The target was preprotein translocase subunit SecA from Bacillales.

Target sequence: MVAVHFFENRKLLLSQLRENIPSTGDDLKIKGRKGTVVLVNDIDEKNVHVEVALEKVVKKNLALDNAKKKRR

Starting nanobody, numbered sequentially along the chain: QLQLVETGGGLVKPGGSLRLSCVVSGFTVSNNIMAWVRQAPGKELEWVSTIFSKYDVDYYEDSVRGRFTISTDNAKNTLYLQMSSLKPEDTAVYYCARVPGGRVGDYSGYDPWGQGTQVTVSS

Here is the predicted structure of the unmutated complex.
């Protein structure tokens, strides 16, 4: 078992204990976002850092919500 | 046949700049993870930078961050490394490569490789 730490743009997204380490080029989905493994960096025998490139979610509602802070 | 050809190396003074080019044929640069890797005299291969232009992401080894910029020109199917504020320790042969798999430090998965271009930083 190896701890795999997933990052987007050097920000930690999540960590998992896994038997299989992701490989560069693998397709994946993290928290509903599709993406690709771009960099796999072995830190030590038990820890791997994985940089992923995730597709951006359509942001229409997020942009509008930022302009409107009040709720009912 | 897959082919990568690096150009743009040369002799430059400390503090100077160079732009390396890697012209690619046989596959599309924008759809692939691409990397620059260097080898200084008497040293092992050292990863420099990785780009995946499909997702507009790039990554750099710590010692070059802020000084080097990896980029692509997708219309010309060409990968670039813009190097600025060059130091003597940047002296190396620079290779471009496609990264279909593998990890930093395990270059057996990189395929294909260019022939390399020499960068020498000396007063």
């Amino acid at each position: 078992m190896v701890a795999v730490h997933f990052f987007e743009n050097r920000k930690l997204l999540l960590s998992q204990l896994r038997e299989n380490i992701p490989s560069t080029g693998d397709d994946l989905k993290i928290k509903g976002r599709k993406g690709t493994v771009v960099l796999v960096n072995d830190i030590d025998e038990k820890n791997v850092h994985v940089e992923v490139a995730l597709e951006k979610v359509v942001k229409k509602n997020l942009a509008l919500d930022n302009a409107k802070k009040k709720r009912r | 046949q897959l082919q990568l050809v690096e150009t743009g190396g040369g002799l430059v003074k400390p503090g100077g700049s160079l732009r390396l080019s890697c012209v690619v044929s046989g596959f599309t640069v924008s759809n692939n993870i691409m990397a620059w890797v260097r080898q200084a005299p008497g040293k092992e291969l050292e990863w420099v930078s990785t780009i995946f232009s499909k997702y507009d992401v790039d990554y750099y080894e710590d010692s070059v961050r802020g000084r080097f910029t990896i980029s692509t020109d997708n219309a010309k199917n060409t990968l670039y490394l813009q190097m600025s504020s060059l130091k003597p320790e940047d002296t190396a042969v620079y290779y471009c490569a496609r990264v279909p798999g593998g990890r930093v430090g395990d270059y057996s998965g990189y395929d294909p490789w260019g022939q390399g271009t020499q960068v020498t930083v000396s007063s």

All structures and binding outcomes described here were predicted by computer rather than measured.

## Step 1: Tyr59→Ser

The binder's Tyr59, in CDR2, had no assignable contacts, because the starting design, which served as the reference, could not be placed reliably on the target. Modelled in complex, the Tyr59→Ser variant was seemingly a weaker binder. Its placement was also uncertain, so the cost of removing the ring went unexplained.

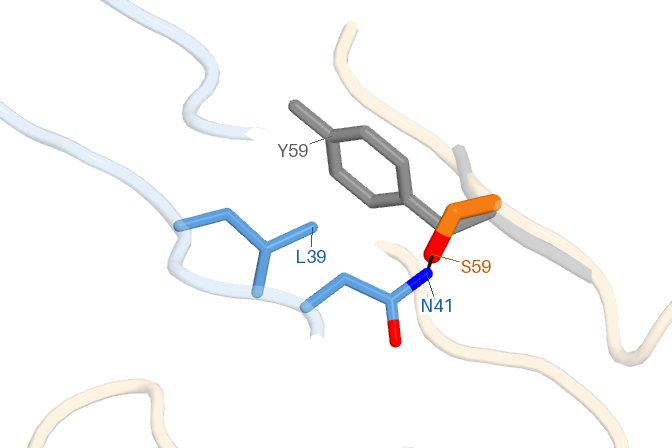
Binder Tyr59→Ser near target Leu39 and Asn41, with the old side chain gray, the new one orange and the target's residues blue. Each close-up shows one of several predicted models, with close polar atoms joined by dashes; the text goes by what most predictions agree on, which may be fewer bonds.

## Step 2: Arg103→Leu

Arg103, in the binder's CDR3, likewise had no defined partner. With Arg103→Leu, predicted binding weakened. No clear pose emerged, although the result hinted that a hydrophobic side chain could not stand in for the charged one.

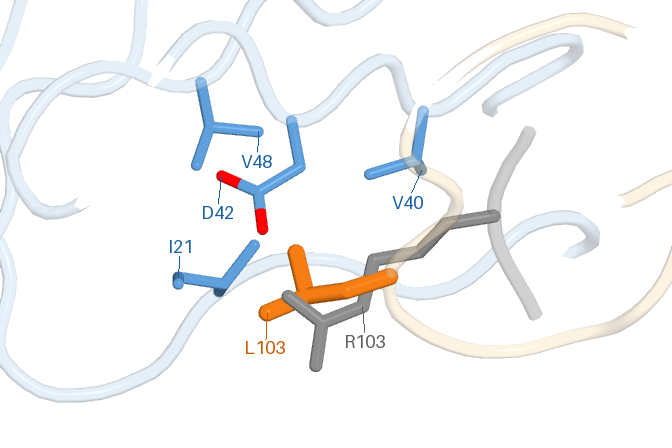
Binder Arg103→Leu beside target Ile21, Val40, Asp42 and Val48.

## Step 3: Ile33→Arg

The contacts of the binder's Ile33, in CDR1, were unresolved. Once the binder acquired Ile33→Arg, the complex was predicted to be less stable. A long, charged side chain may have suited the site poorly, but no dependable structure showed why.

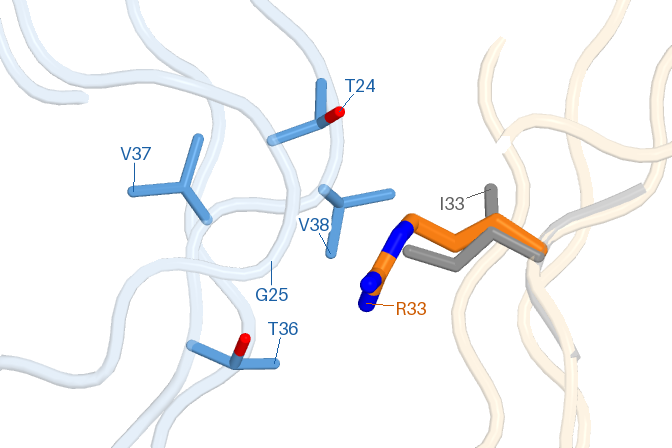
Binder Ile33→Arg with target Thr24, Gly25 and Thr36 to Val38.

## Step 4: Phe52→Tyr

This swap added a hydroxyl to the binder's Phe52, a CDR2 residue without established contacts. The variant's modelled engagement with the target likely faded. Its pose stayed uncertain, leaving any preference for a nonpolar ring conjectural.

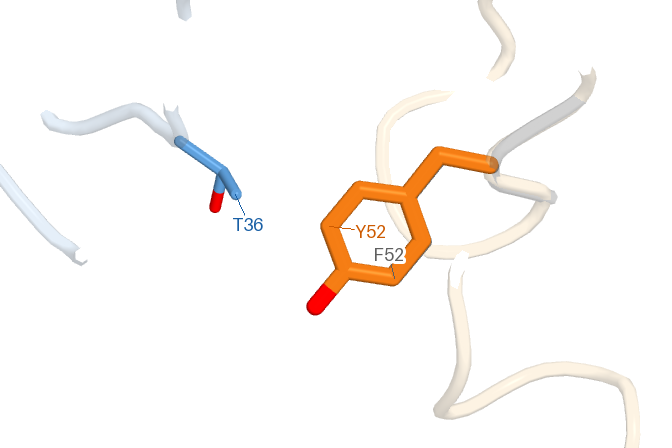
Binder Phe52→Tyr beside target Thr36.

## Step 5: Thr50→Val

The binder's Thr50, in CDR2, had no identifiable partner. Modelled with the target, the Thr50→Val variant was seemingly no different as a binder, and the reference stood. Val50 rested against the target's Leu39, and its similarity in shape to threonine may explain the indifference.

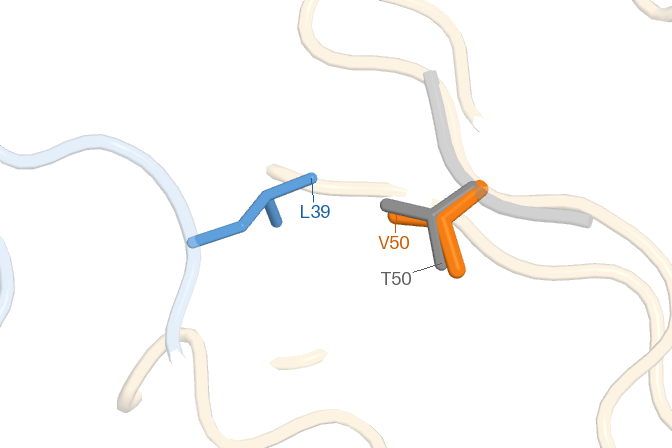
Binder Thr50→Val next to target Leu39.

## Step 6: Tyr55→Trp

What the binder's Tyr55, in CDR2, touched was unknown. With Tyr55→Trp, computed binding weakened. The larger ring brought no settled pose, and thus no contacts to account for the decline.

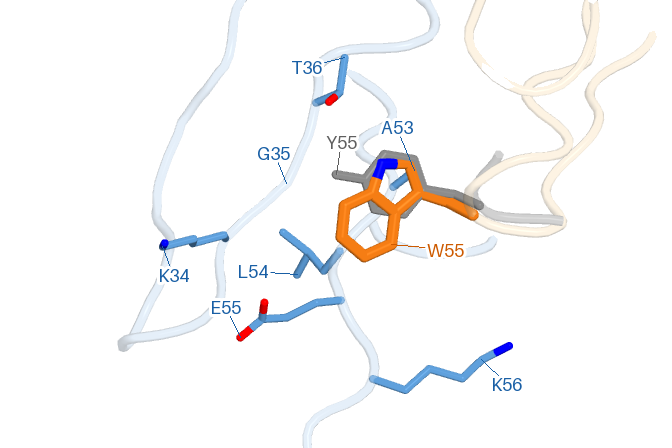
Binder Tyr55→Trp among target Lys34 to Thr36 and Ala53 to Lys56.

## Step 7: Tyr59→Trp

The binder's Tyr59, still without defined contacts, was now enlarged to tryptophan. Given this swap, the complex was expected to be less stable. The pose remained unclear, but since serine had also fared worse, the position possibly preferred a side chain of tyrosine's size.

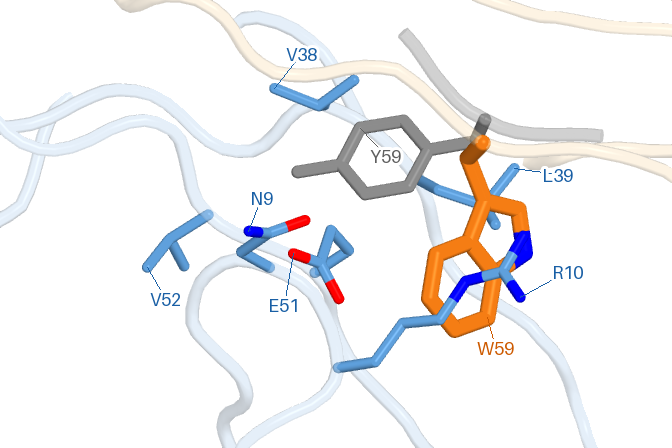
Binder Tyr59→Trp with target Arg10, Val38, Leu39 and Glu51.

## Step 8: Ile33→Ala

The binder's Ile33, its partners undetermined, was trimmed to alanine. The variant's engagement was predicted to fade. No reliable contacts appeared, though the alanine and arginine results together suggested a need for moderate hydrophobic bulk.

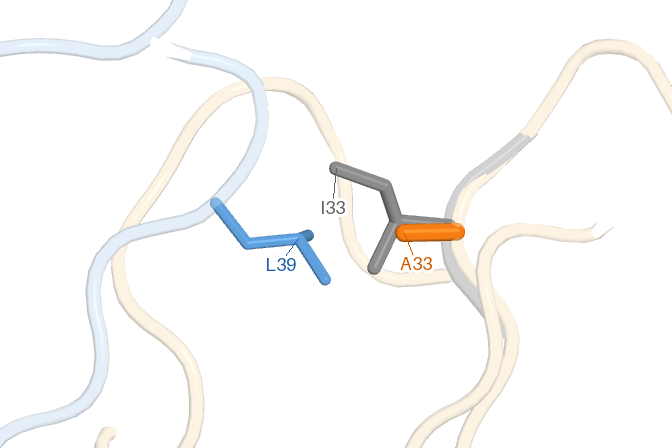
Binder Ile33→Ala near target Leu39.

## Step 9: Arg103→Gln

Neutral, polar glutamine replaced the binder's Arg103, which still lacked an assigned partner. In the modelled complex, this variant seemed a weaker binder. Its placement was unresolved, but glutamine and leucine both removed arginine's charge and reach, a plausible common cause.

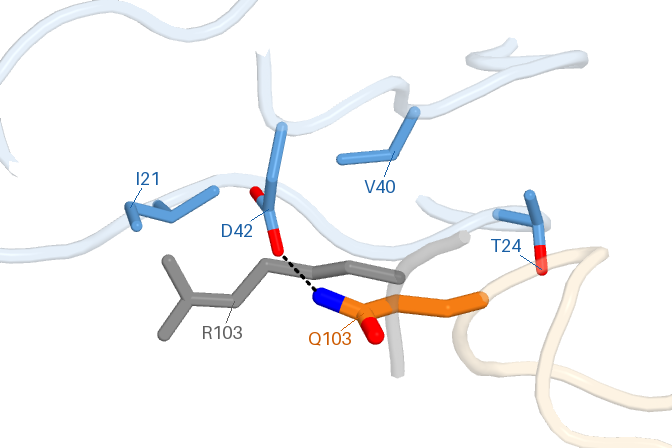
Binder Arg103→Gln with target Ile21, Thr24, Val40 and Asp42.

## Step 10: Thr50→Lys

The binder's Thr50 had no firm contacts in the reference. With Thr50→Lys, predicted binding weakened. Lysine could not be located with confidence, but a site that accepted compact valine beside the target's Leu39 might have had little room for a long, charged chain.

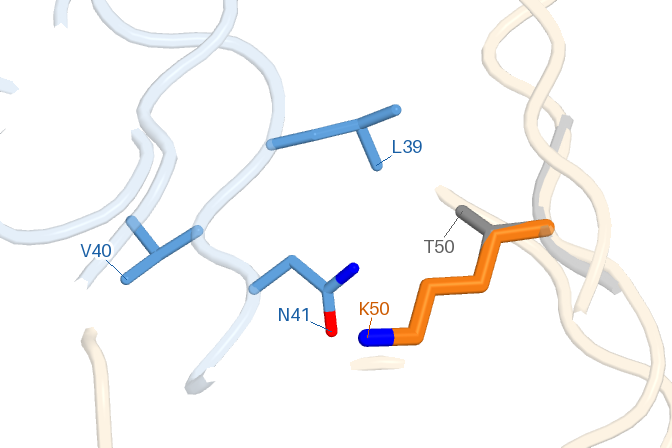
Binder Thr50→Lys beside target Leu39, Val40 and Asn41.

## Step 11: Val104→Thr

The binder's Val104, in CDR3, had no discernible partners. Once the binder acquired Val104→Thr, the complex was predicted to be far more stable, and this variant became the reference.

Thr104 lay against the target's Leu39 and paired with its Val40 through a backbone-to-backbone hydrogen bond, while the side chain also bonded to the Val40 backbone. Threonine keeps valine's branched, strand-favoring shape but trades a methyl for a hydroxyl. That hydroxyl probably helped fix CDR3 against the target strand.

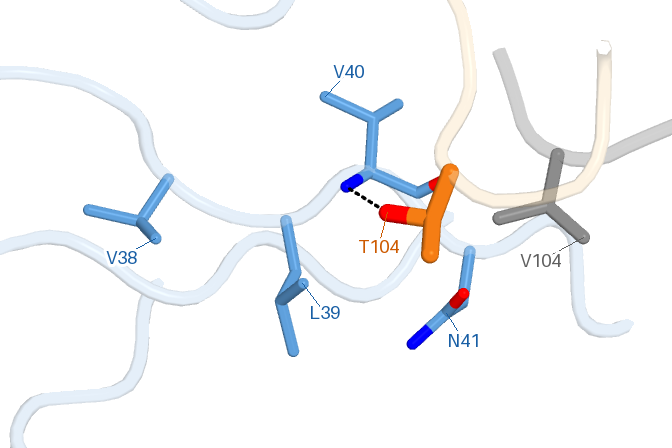
Binder Val104→Thr alongside target Val38 to Asn41.

## Step 12: Pro100→Gly

In the new reference, the binder's Pro100, in CDR3, only grazed the target's loop residue Thr24. Modelled in complex, the Pro100→Gly variant was seemingly a stronger binder and replaced the reference.

The Gly100 backbone hydrogen-bonded to Thr24, while the binder's Ile33 lost its contact with that residue. Proline restricts the backbone and lacks an amide hydrogen, so glycine may have freed CDR3 to bond with the target loop.

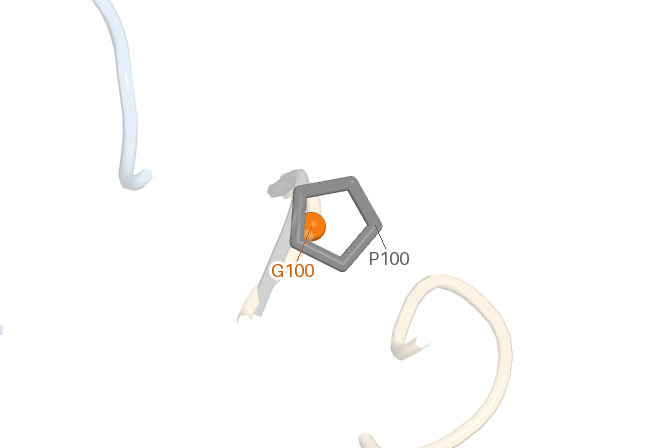
Binder Pro100→Gly, with no target residue near enough to be drawn.

## Step 13: Tyr59→Phe

The binder's Tyr59 now sat against the target's Val38, Leu39 and Glu51. The Tyr59→Phe variant's modelled engagement likely faded, and tyrosine was kept. Phenylalanine touched the same residues, although the binder's Gly102 lost a backbone hydrogen bond to the target's Ser23. The local contacts did not explain the decline, but the serine, tryptophan and phenylalanine results suggested that both ring and hydroxyl mattered.

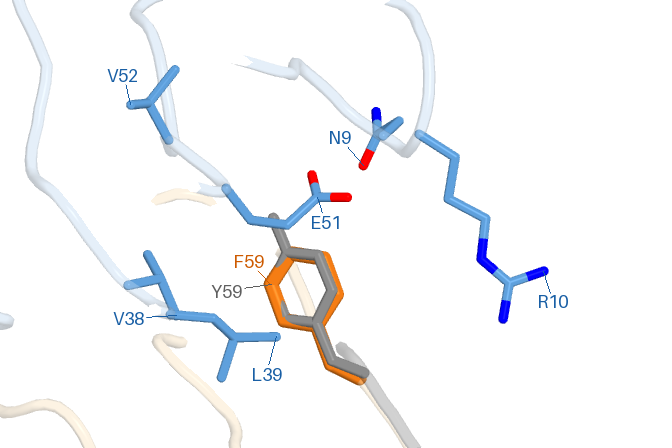
Binder Tyr59→Phe with target Arg10, Val38, Leu39 and Glu51.

## Step 14: Gly101→Arg

The binder's Gly101, in CDR3, made only glancing contact with the target's Ser23 and Thr24. With Gly101→Arg, predicted binding improved, and the swap joined the reference.

Arg101 leaned on Ser23 and formed a salt bridge with the target's Asp26. Elsewhere, the binder's Tyr55 gained contact with the target's Gly35, while binder Gly102 lost its backbone bond to Ser23. The new charge pair probably outweighed that loss.

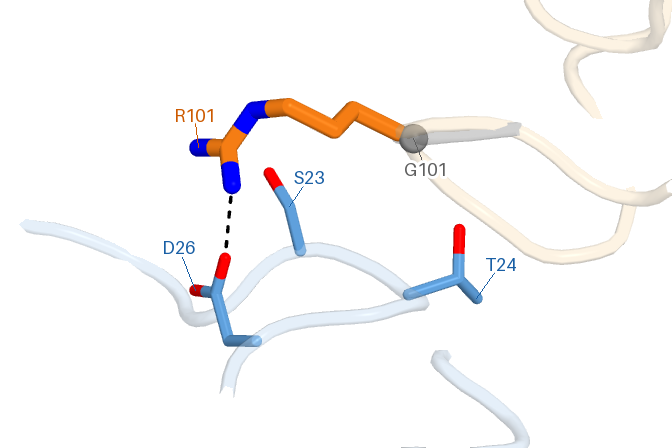
Binder Gly101→Arg beside target Ser23, Thr24 and Asp26.

## Step 15: Val99→Thr

The binder's Val99, in CDR3, pressed against the target's Thr24. Given Val99→Thr, the complex was expected to be far less stable, and the reference was retained.

Thr99 held no steady contact, and the binder shifted. Its Ile33 moved from the target's Val38 to Thr24 and Leu39, and its Tyr55 reached Val38. Its Trp47 and Phe52 left the target's Leu39 and Thr36, respectively. Unlike at position 104, the added hydroxyl found no target partner, and it may have disturbed nonpolar packing that oriented the loop.

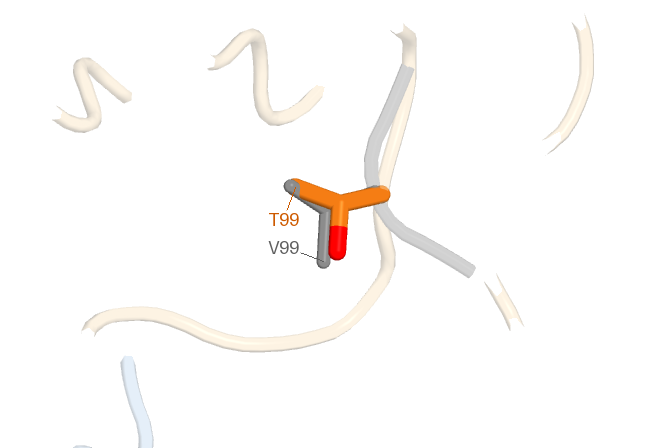
Binder Val99→Thr, with the old binder overlaid on the new pose and no target residue close enough to draw.

## Step 16: Gly102→Gln

The binder's Gly102, in CDR3, hydrogen-bonded through its backbone to the target's Thr24. The Gly102→Gln variant's engagement was predicted to fade sharply, and the swap was dropped. Gln102 kept the same bonds, so the contacts offered no explanation. The loop may have required a backbone geometry that only glycine adopts easily.

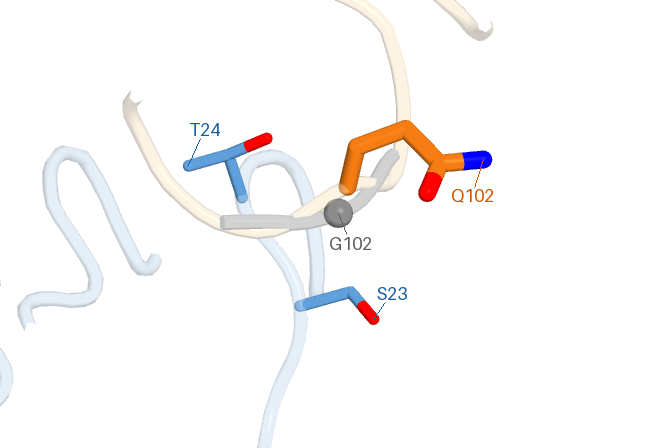
Binder Gly102→Gln next to target Ser23 and Thr24.

## Step 17: Gly102→Asp

The same binder glycine, bonded to the target's Thr24, was exchanged for aspartate. Modelled with the target, the variant was seemingly a far weaker binder and was not kept. It no longer had a reliable pose. Because neutral glutamine was also costly, crowding or backbone strain seemed a likelier cause than charge alone.

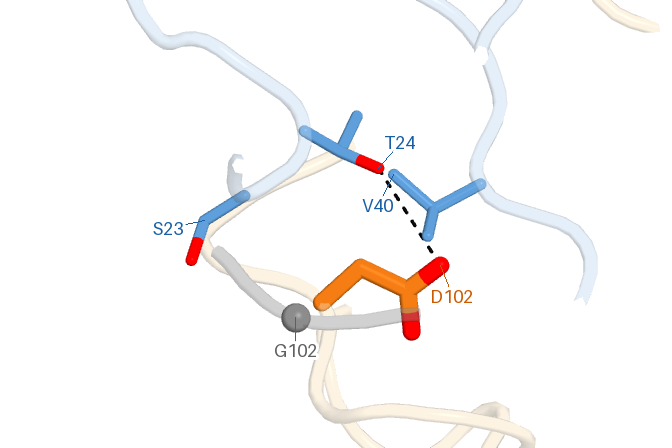
Binder Gly102→Asp with target Ser23, Thr24 and Val40.

## What the predictions favored

The best design carried Pro100→Gly + Gly101→Arg + Val104→Thr. It had a confidently modelled interface and was predicted to bind far better than the starting nanobody.

Final sequence: QLQLVETGGGLVKPGGSLRLSCVVSGFTVSNNIMAWVRQAPGKELEWVSTIFSKYDVDYYEDSVRGRFTISTDNAKNTLYLQMSSLKPEDTAVYYCARVGRGRTGDYSGYDPWGQGTQVTVSS

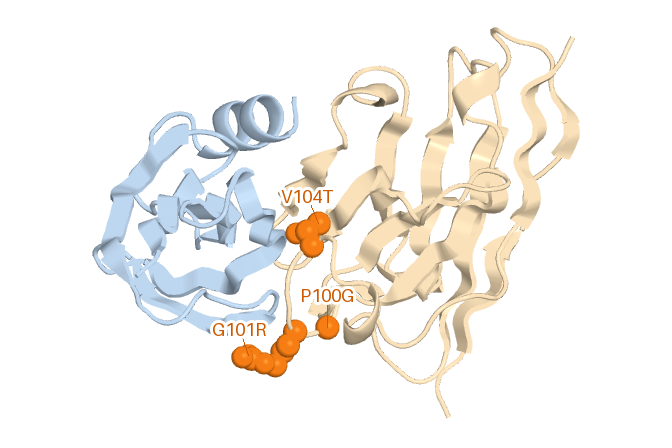
The whole final complex, with the target pale blue, the binder pale orange and the side chains that differ from the start as orange spheres.

The predictions favored a CDR3 that hydrogen-bonded to the target's backbone. This called for a branched, hydroxyl-bearing threonine at binder position 104, facing target Val40, and flexible glycines at 100 and 102, facing target Thr24, with nonpolar Val99 alongside. Long, positive side chains were preferred at 101 and 103, where arginines formed salt bridges with the target's Asp26 and Asp42, respectively.

The target's strands favored hydrophobic and aromatic partners. The binder's Ile33, Trp47, Thr50, Phe52 and Tyr59 covered the patch formed by target Thr36, Val38 and Leu39, while its Tyr55 and Val57 met the region around target Ala53. Position 59 did best with tyrosine, and position 50 accepted either threonine or valine.

The predictions argued most strongly against adding a side chain at binder position 102 or polarity at 99. They also disfavored neutralizing Arg103, placing positive charge at 33 or 50, shrinking Ile33 and altering the rings at 52 or 55, although those swaps were tried only before the binder had a dependable pose.